Q: How does a small helical binder grip a surface of strands and loops, where polar groups and positive charges mix with a few hydrophobic side chains? That is the problem posed by the archaeal UPF0235 protein D7H89_02295.

Target: MPLASCIQTTFQEGVLLSIEVQPGASHTGIGTVNTWRSRLNVAVQANAERGLANRAVIDCFSHVLDLQKTSISIVAGHTSRKKTVRFENISEGDLLTLLKREAGEA

Starting 68-residue minibinder: SAEEILQLGEKIEEKYIGIQDILSEGSMAAHKKLGDPELDNAFDKATLIAYKIKNKIHKILMFKIKNN

Predicted complex (target, then binder):
Amino acid sequence: MPLASCIQTTFQEGVLLSIEVQPGASHTGIGTVNTWRSRLNVAVQANAERGLANRAVIDCFSHVLDLQKTSISIVAGHTSRKKTVRFENISEGDLLTLLKREAGEA
Amino acid sequence: SAEEILQLGEKIEEKYIGIQDILSEGSMAAHKKLGDPELDNAFDKATLIAYKIKNKIHKILMFKIKNN
């Protein structure tokens, strides 16, 4: 499953998700998977300024997946389009299920 | 002991996240500053290799935890 390749288990609590951010988009939302890079595309309307884009990513996942913002953090790629997001208090399987509903695997 | 193996796993995970951060910055610089898609691709490949290595280590350590 291409989407599953973007999700990583952890030794600590939570799950990691590899994404690629498209800043300055016409809409905010979860896109398709880049299977070659194993990254989920995420569009945000915020400009590429790292603080704005990072906040927009967290807000997007919080809203779309109905998860608390405090359970979502950027742990790698703070200044890059290619980011790693940590989701706390959710299993790999549950995150995958939520993302499948939203990503629309083609 | 299982506790020691878990602590090792947590330390490896922290280093792995740091490596992902470095590789993401390299990819960004290759793309935005250098306009070099070949170098950008190299950082992407390194990211995938690091992920595969981390997953293998994770599975080995989890197996050892279960057998303690």
């Amino acid at each position: 499953m291409p989407l599953a390749s973007c999700i990583q288990t952890t030794f600590q609590e939570g799950v990691l998700l590899s994404i690629e951010v498209q800043p300055g988009a016409s809409h905010t939302g979860i896109g398709t998977v880049n299977t070659w890079r194993s990254r989920l595309n995420v569009a945000v309307q915020a400009n590429a300024e790292r603080g704005l884009a990072n906040r927009a990513v967290i807000d997007c996942f919080s809203h779309v997946l109905d998860l608390q913002k405090t359970s979502i953090s950027i742990v790698a790629g703070h200044t890059s389009r290619k980011k790693t997001v940590r989701f706390e208090n959710i299993s790999e399987g549950d995150l995958l299920t939520l993302l499948k509903r939203e990503a629309g695997e083609a | 002991s299982a506790e020691e193996i878990l602590q090792l796993g947590e330390k490896i995970e922290e280093k792995y996240i740091g490596i992902q951060d470095i590789l993401s910055e390299g990819s960004m610089a290759a793309h935005k500053k250098l306009g070099d898609p070949e170098l950008d691709n190299a950082f992407d490949k390194a990211t995938l290799i690091a992920y595969k290595i981390k997953n293998k280590i994770h599975k080995i350590l989890m197996f050892k935890i279960k057998n303690n």

A: It must compensate for the water it displaces by matching shape, charge and hydrogen bonds. Every structure and outcome here is a computed expectation, and real binding may differ. Each variant is made from, and compared with, the best design so far, called the reference.

Q: What does H58L do in the binder's second helix?

A: The calculation disfavors it. His58 hydrogen-bonds to the target's Thr9 and rests against Thr9, Thr10 and Phe11. With leucine, the binder cannot be placed reliably, so there are no new contacts to interpret. Histidine stays.

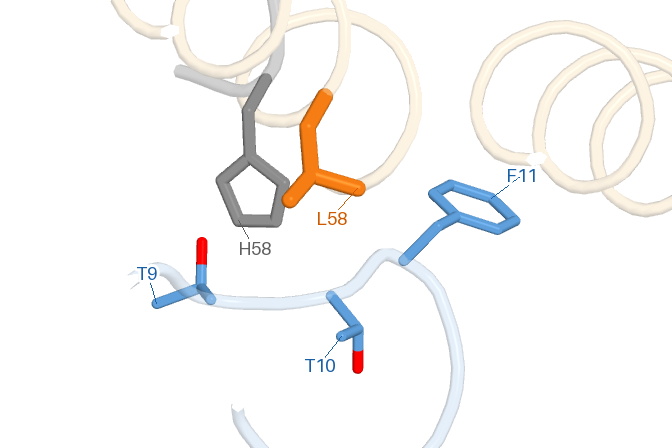
H58L beside target Thr9, Thr10 and Phe11, with the old side chain gray, the new one orange and target residues blue. Here and below, any dashes link polar atoms that lie close in one sampled model; the text goes by what most predictions agree on, which may be fewer bonds.

Q: And L6N, in the first helix?

A: The result is essentially unchanged. Asparagine lies against the target's Phe11 as leucine does, and the loss of a distant salt bridge, from binder Asp40 to target Arg81, has no evident cost. Leu6 remains.

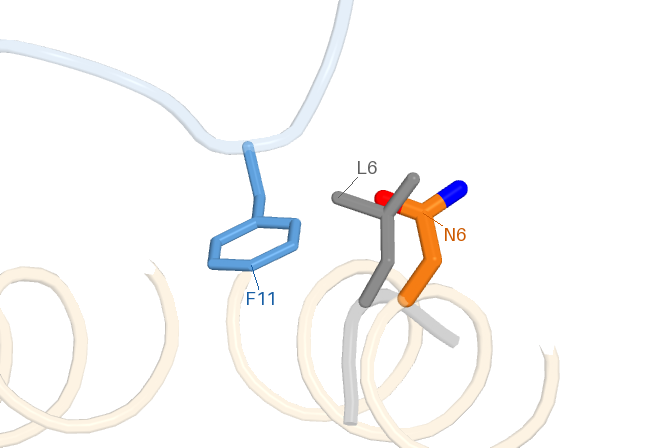
L6N beside target Phe11.

Q: What about E14Q+Q20H+L48E?

A: The modelled interface deteriorates, and the swaps are dropped. In the reference, Glu14 has no lasting contact, Gln20 grazes target Arg39, Ala76 and Thr84, and Leu48 skims target Trp36, Arg37 and Ser38. The variant's placement is uncertain, and no single swap can be blamed.

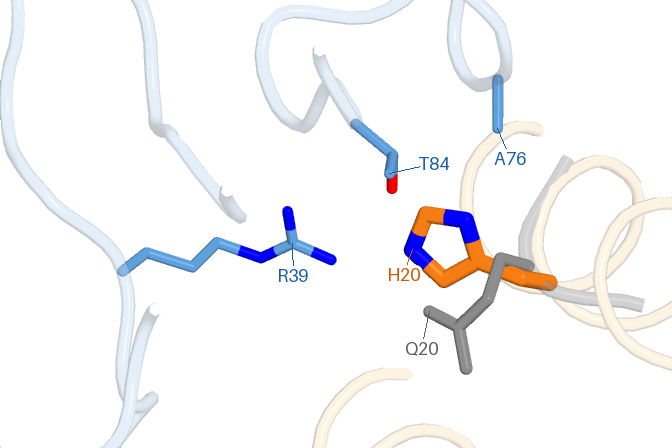
Q20H overlaid on the reference pose, near target Arg39, Ala76 and Thr84.

Q: How does Y51R fare?

A: It is strongly favored and becomes the reference. Tyr51, in the second helix, only leans on the target's Gln8. Arginine keeps that contact and hydrogen-bonds to Ser18 and the backbone of Ser5 and Ser38. Its reach and multiple donors probably suit this polar patch well enough to outweigh the target's positive Arg39 nearby.

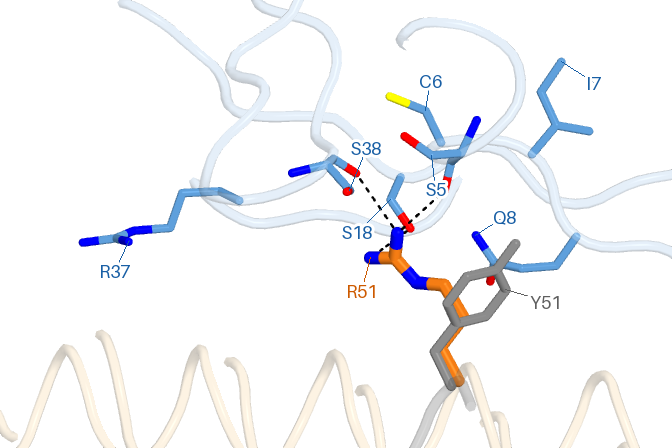
Y51R among target Ser5, Gln8, Ser18 and Ser38.

Q: What happens with E10I?

A: It makes little difference and is not kept. Isoleucine preserves the first helix's packing on target Gln12 but gives up glutamate's hydrogen bond to it, which suggests that bond is dispensable.

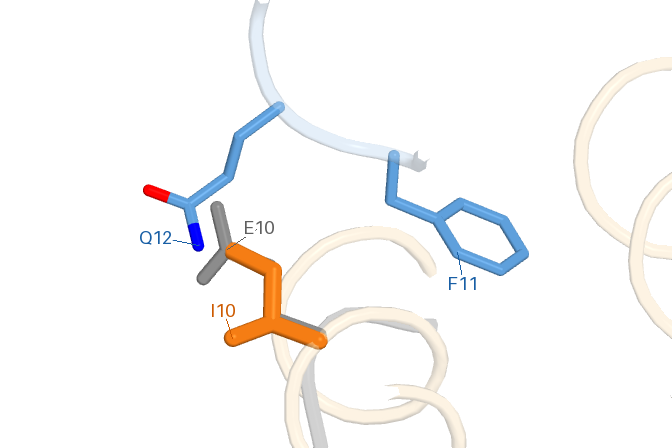
E10I near target Phe11 and Gln12.

Q: And M28E, further along that helix?

A: The modelled interface improves, so Glu28 is carried forward. Methionine lies against Thr79 and Ser80 in a target loop. Glutamate still touches Ser80 and engages Arg81 through both a salt bridge and a backbone hydrogen bond. An acid seems the better match for this basic loop.

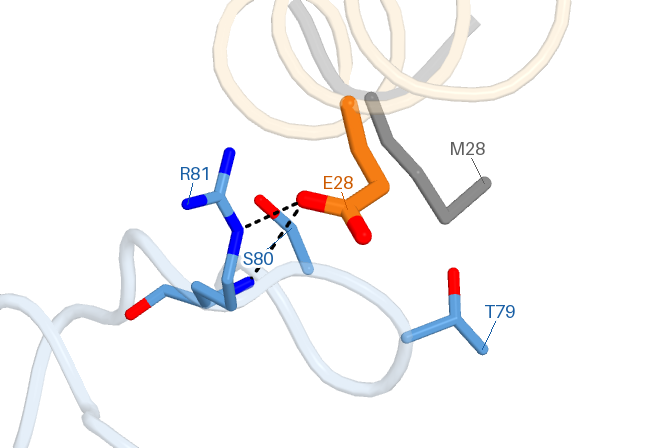
M28E beside target Thr79, Ser80 and Arg81.

Q: What does T47Q change?

A: The variant comes out level, and Thr47 stays. Threonine hardly reaches the target's Arg39 from the second helix, whereas glutamine hydrogen-bonds to it. Other contacts come and go, including a lost salt bridge between binder Glu13 and target Arg86, so the changes may cancel.

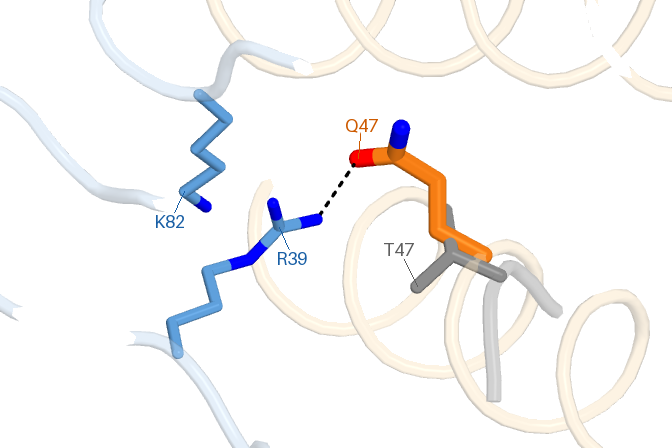
T47Q near target Arg39 and Lys82.

Q: What about E28P?

A: The calculation disfavors it heavily, and Glu28 is retained. Proline touches target Ser80 but loses both links to Arg81. It may also strain the helix, since it lacks a backbone hydrogen-bond donor.

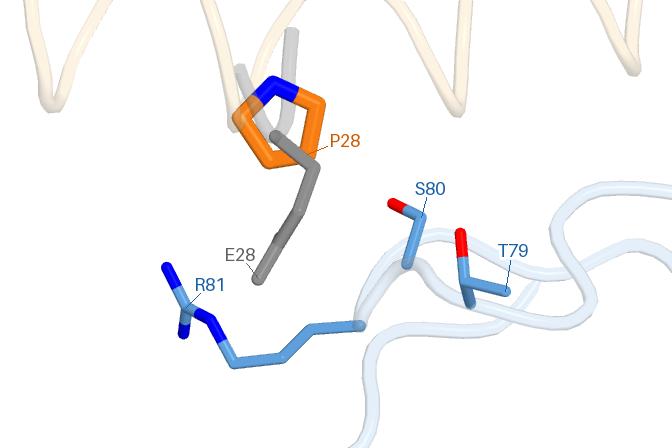
E28P beside target Thr79, Ser80 and Arg81.

Q: How does H31Q+R51Q+M62Q compare?

A: It is disfavored and set aside. Gln31 trades packing on target Arg81 for a hydrogen bond. Gln51 keeps the target's Gln8 and Ser18 but loses arginine's backbone bonds, while Gln62 only brushes target Phe11, where methionine packs. Either loss could matter, but their effects cannot be separated.

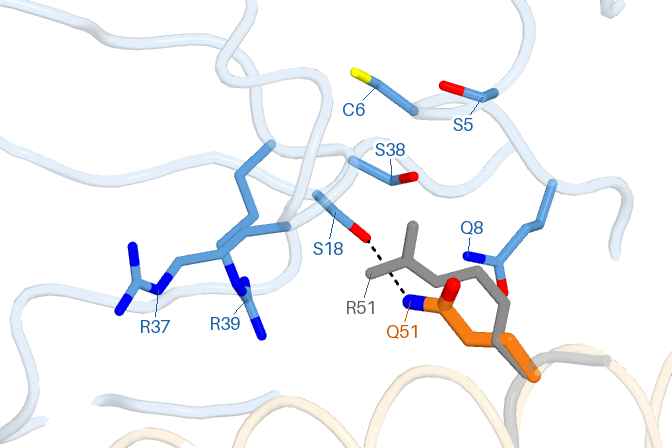
R51Q among target Ser5, Gln8, Ser18 and Ser38.

Q: And R51N+H58Y+K64E?

A: The modelled interface deteriorates, so the reference stands. The shorter Asn51 loses arginine's hydrogen bonds and scarcely reaches target Gln8 and Ser18. Tyr58 keeps histidine's packing without its bond to target Thr9, and binder position 64 has no stable contact either way. The swaps at 51 and 58 are the likelier causes.

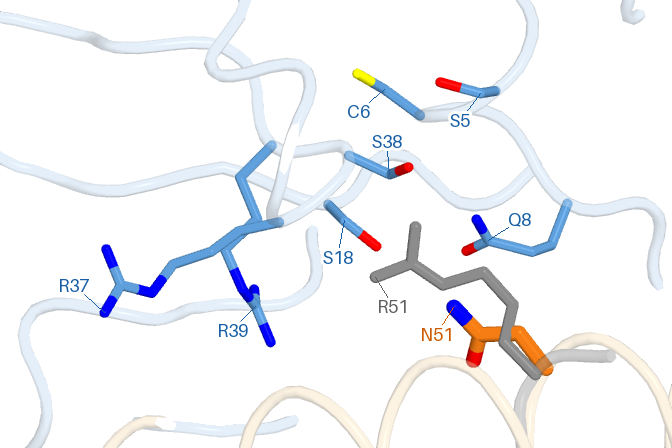
R51N among target Ser5, Gln8, Ser18 and Ser38.

Q: What does H58I do?

A: This swap is disfavored, and His58 stays. Isoleucine touches target Phe11 but lets go of Thr9 and Thr10, and binder Glu13 loses its salt bridge to target Arg86. Taken with the leucine and tyrosine variants, this suggests the spot suits a compact ring that can both pack and hydrogen-bond.

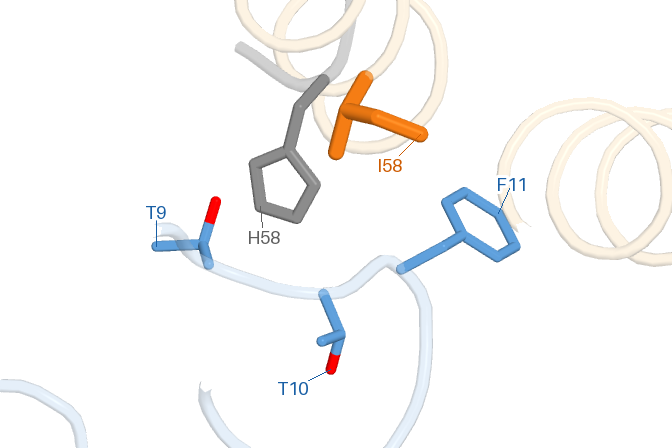
H58I beside target Thr9, Thr10 and Phe11.

Q: What about E13L, in the first helix?

A: The calculation has no clear preference, so Glu13 remains. Leucine keeps the packing on target Thr10 but forfeits the bond to Phe11's backbone and the Arg86 salt bridge. Binder His58 also loses contact with target Thr9. The contacts do not explain this tolerance, which cautions against pinning the H58I result on one bond.

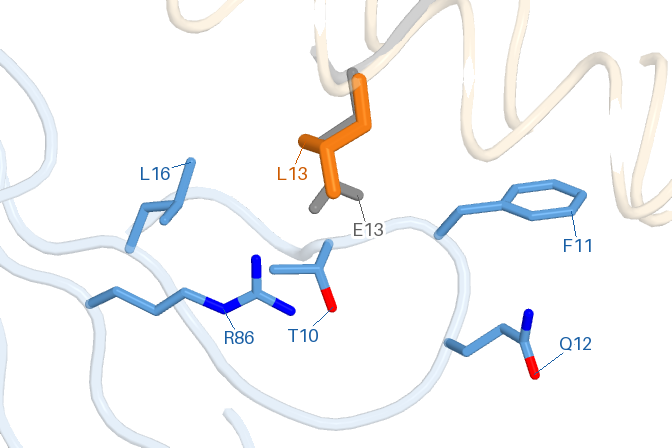
E13L near target Thr10, Phe11 and Arg86.

Q: How does K54Y turn out?

A: It is favored and joins the reference. Lys54, in the second helix, hydrogen-bonds to the backbone of target Thr9, whereas tyrosine settles against Phe11. Aromatic packing plausibly helps, as may new bonds from binder Asn55 to target Gln8 and from binder His58 to the backbone of target Thr10.

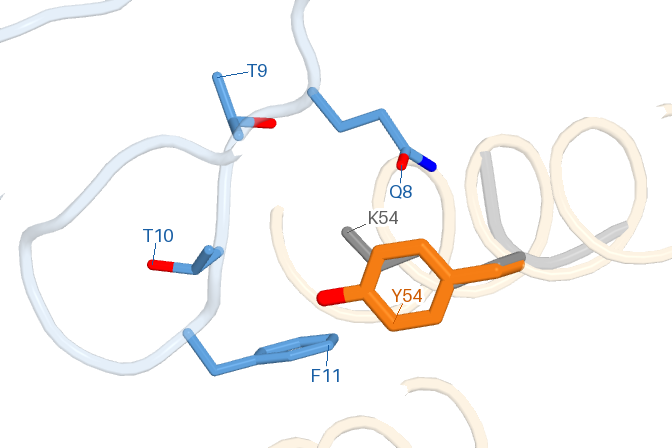
K54Y beside target Gln8, Thr9, Thr10 and Phe11.

Q: And E10I+D40E+N55R?

A: The modelled interface improves, and all three swaps are kept. Ile10 rests on target Gln12 as glutamate does. Glu40, in the second helix, pairs with both target Arg81 and Lys82, where the shorter aspartate pairs only with Lys82. Arg55 exchanges asparagine's bond to target Gln8 for bonds to the backbone of Ser5 and Ile7. Since E10I alone is neutral in an earlier reference, the other two probably contribute more, though neither is isolated.

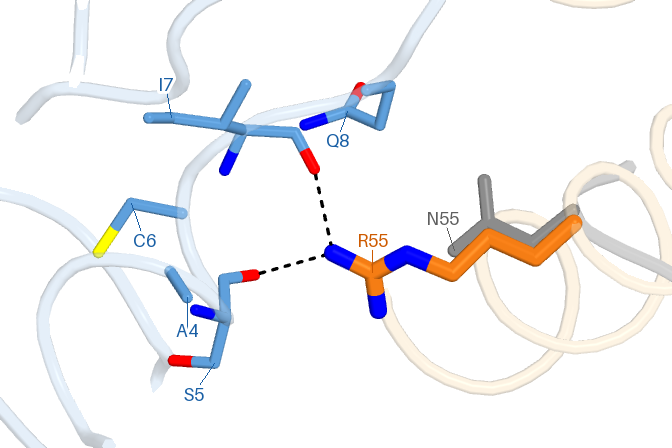
N55R near target Ser5, Ile7 and Gln8.

Q: What does L61V do?

A: It leaves things much as they are. The smaller valine still reaches target Phe11 from the second helix, apparently enough to stand in for leucine. The reference keeps Leu61.

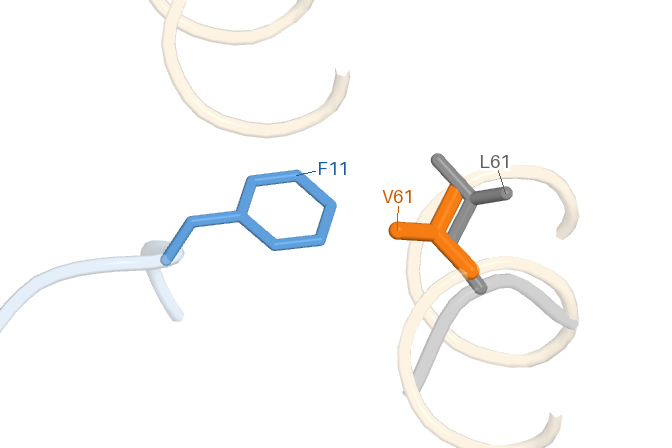
L61V beside target Phe11.

Q: And E13R+S27T+E28V?

A: The modelled interface deteriorates sharply, and none is kept. Arg13 touches target Thr10 and Phe11 but loses glutamate's backbone bond and its Arg86 salt bridge. Thr27 bonds to target Ser80 instead of Lys82, Val28 loses both links to target Arg81, and binder Glu40 parts from Lys82. Losing the acid at 28 is a plausible cause, given E28P, but the other swaps may share responsibility.

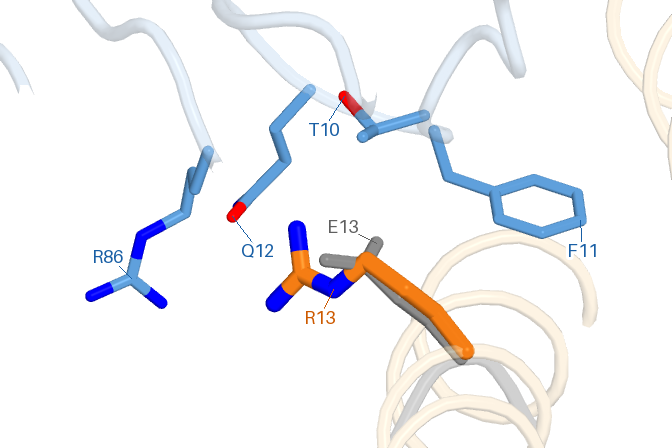
E13R near target Thr10, Phe11, Gln12 and Arg86.

Q: Which design ranks highest overall?

A: The one carrying E10I+M28E+D40E+Y51R+K54Y+N55R. It is strongly favored over the start, and its interface is predicted with confidence.

Its sequence: SAEEILQLGIKIEEKYIGIQDILSEGSEAAHKKLGDPELENAFDKATLIARKIYRKIHKILMFKIKNN

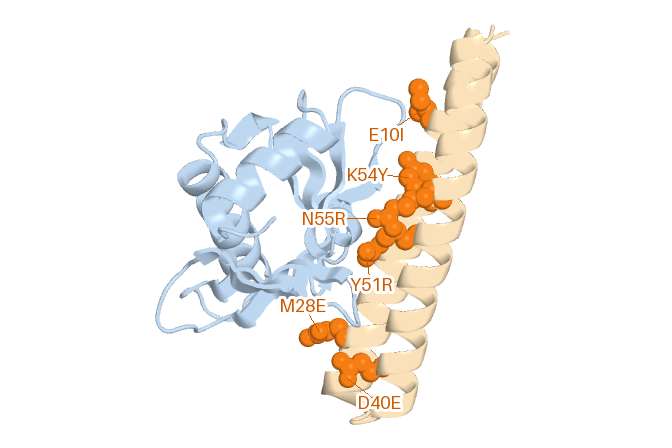
The whole complex, with the target pale blue, the binder pale orange and side chains that differ from the start as orange spheres.

Q: So what does this target want from a binder?

A: The predictions favor long hydrogen-bond donors facing the target's backbone around Ser5, Ile7 and Ser38. Binder Arg51 has the clearest support, and Arg55 belongs to a favored combination. They also favor acids facing target Arg81 and Lys82, above all binder Glu28, accompanied by Glu40 and the untested Asp44. Around target Thr9 to Phe11, they favor the rings of binder Tyr54 and His58, with Leu6, Leu61 and Met62 completing the packing.

Binder positions 6, 10, 13, 47 and 61 tolerate the single swaps tried. The calculation argues against proline at 28 and leucine or isoleucine at 58, and also against combinations that shorten Arg51 or remove the acid at 28.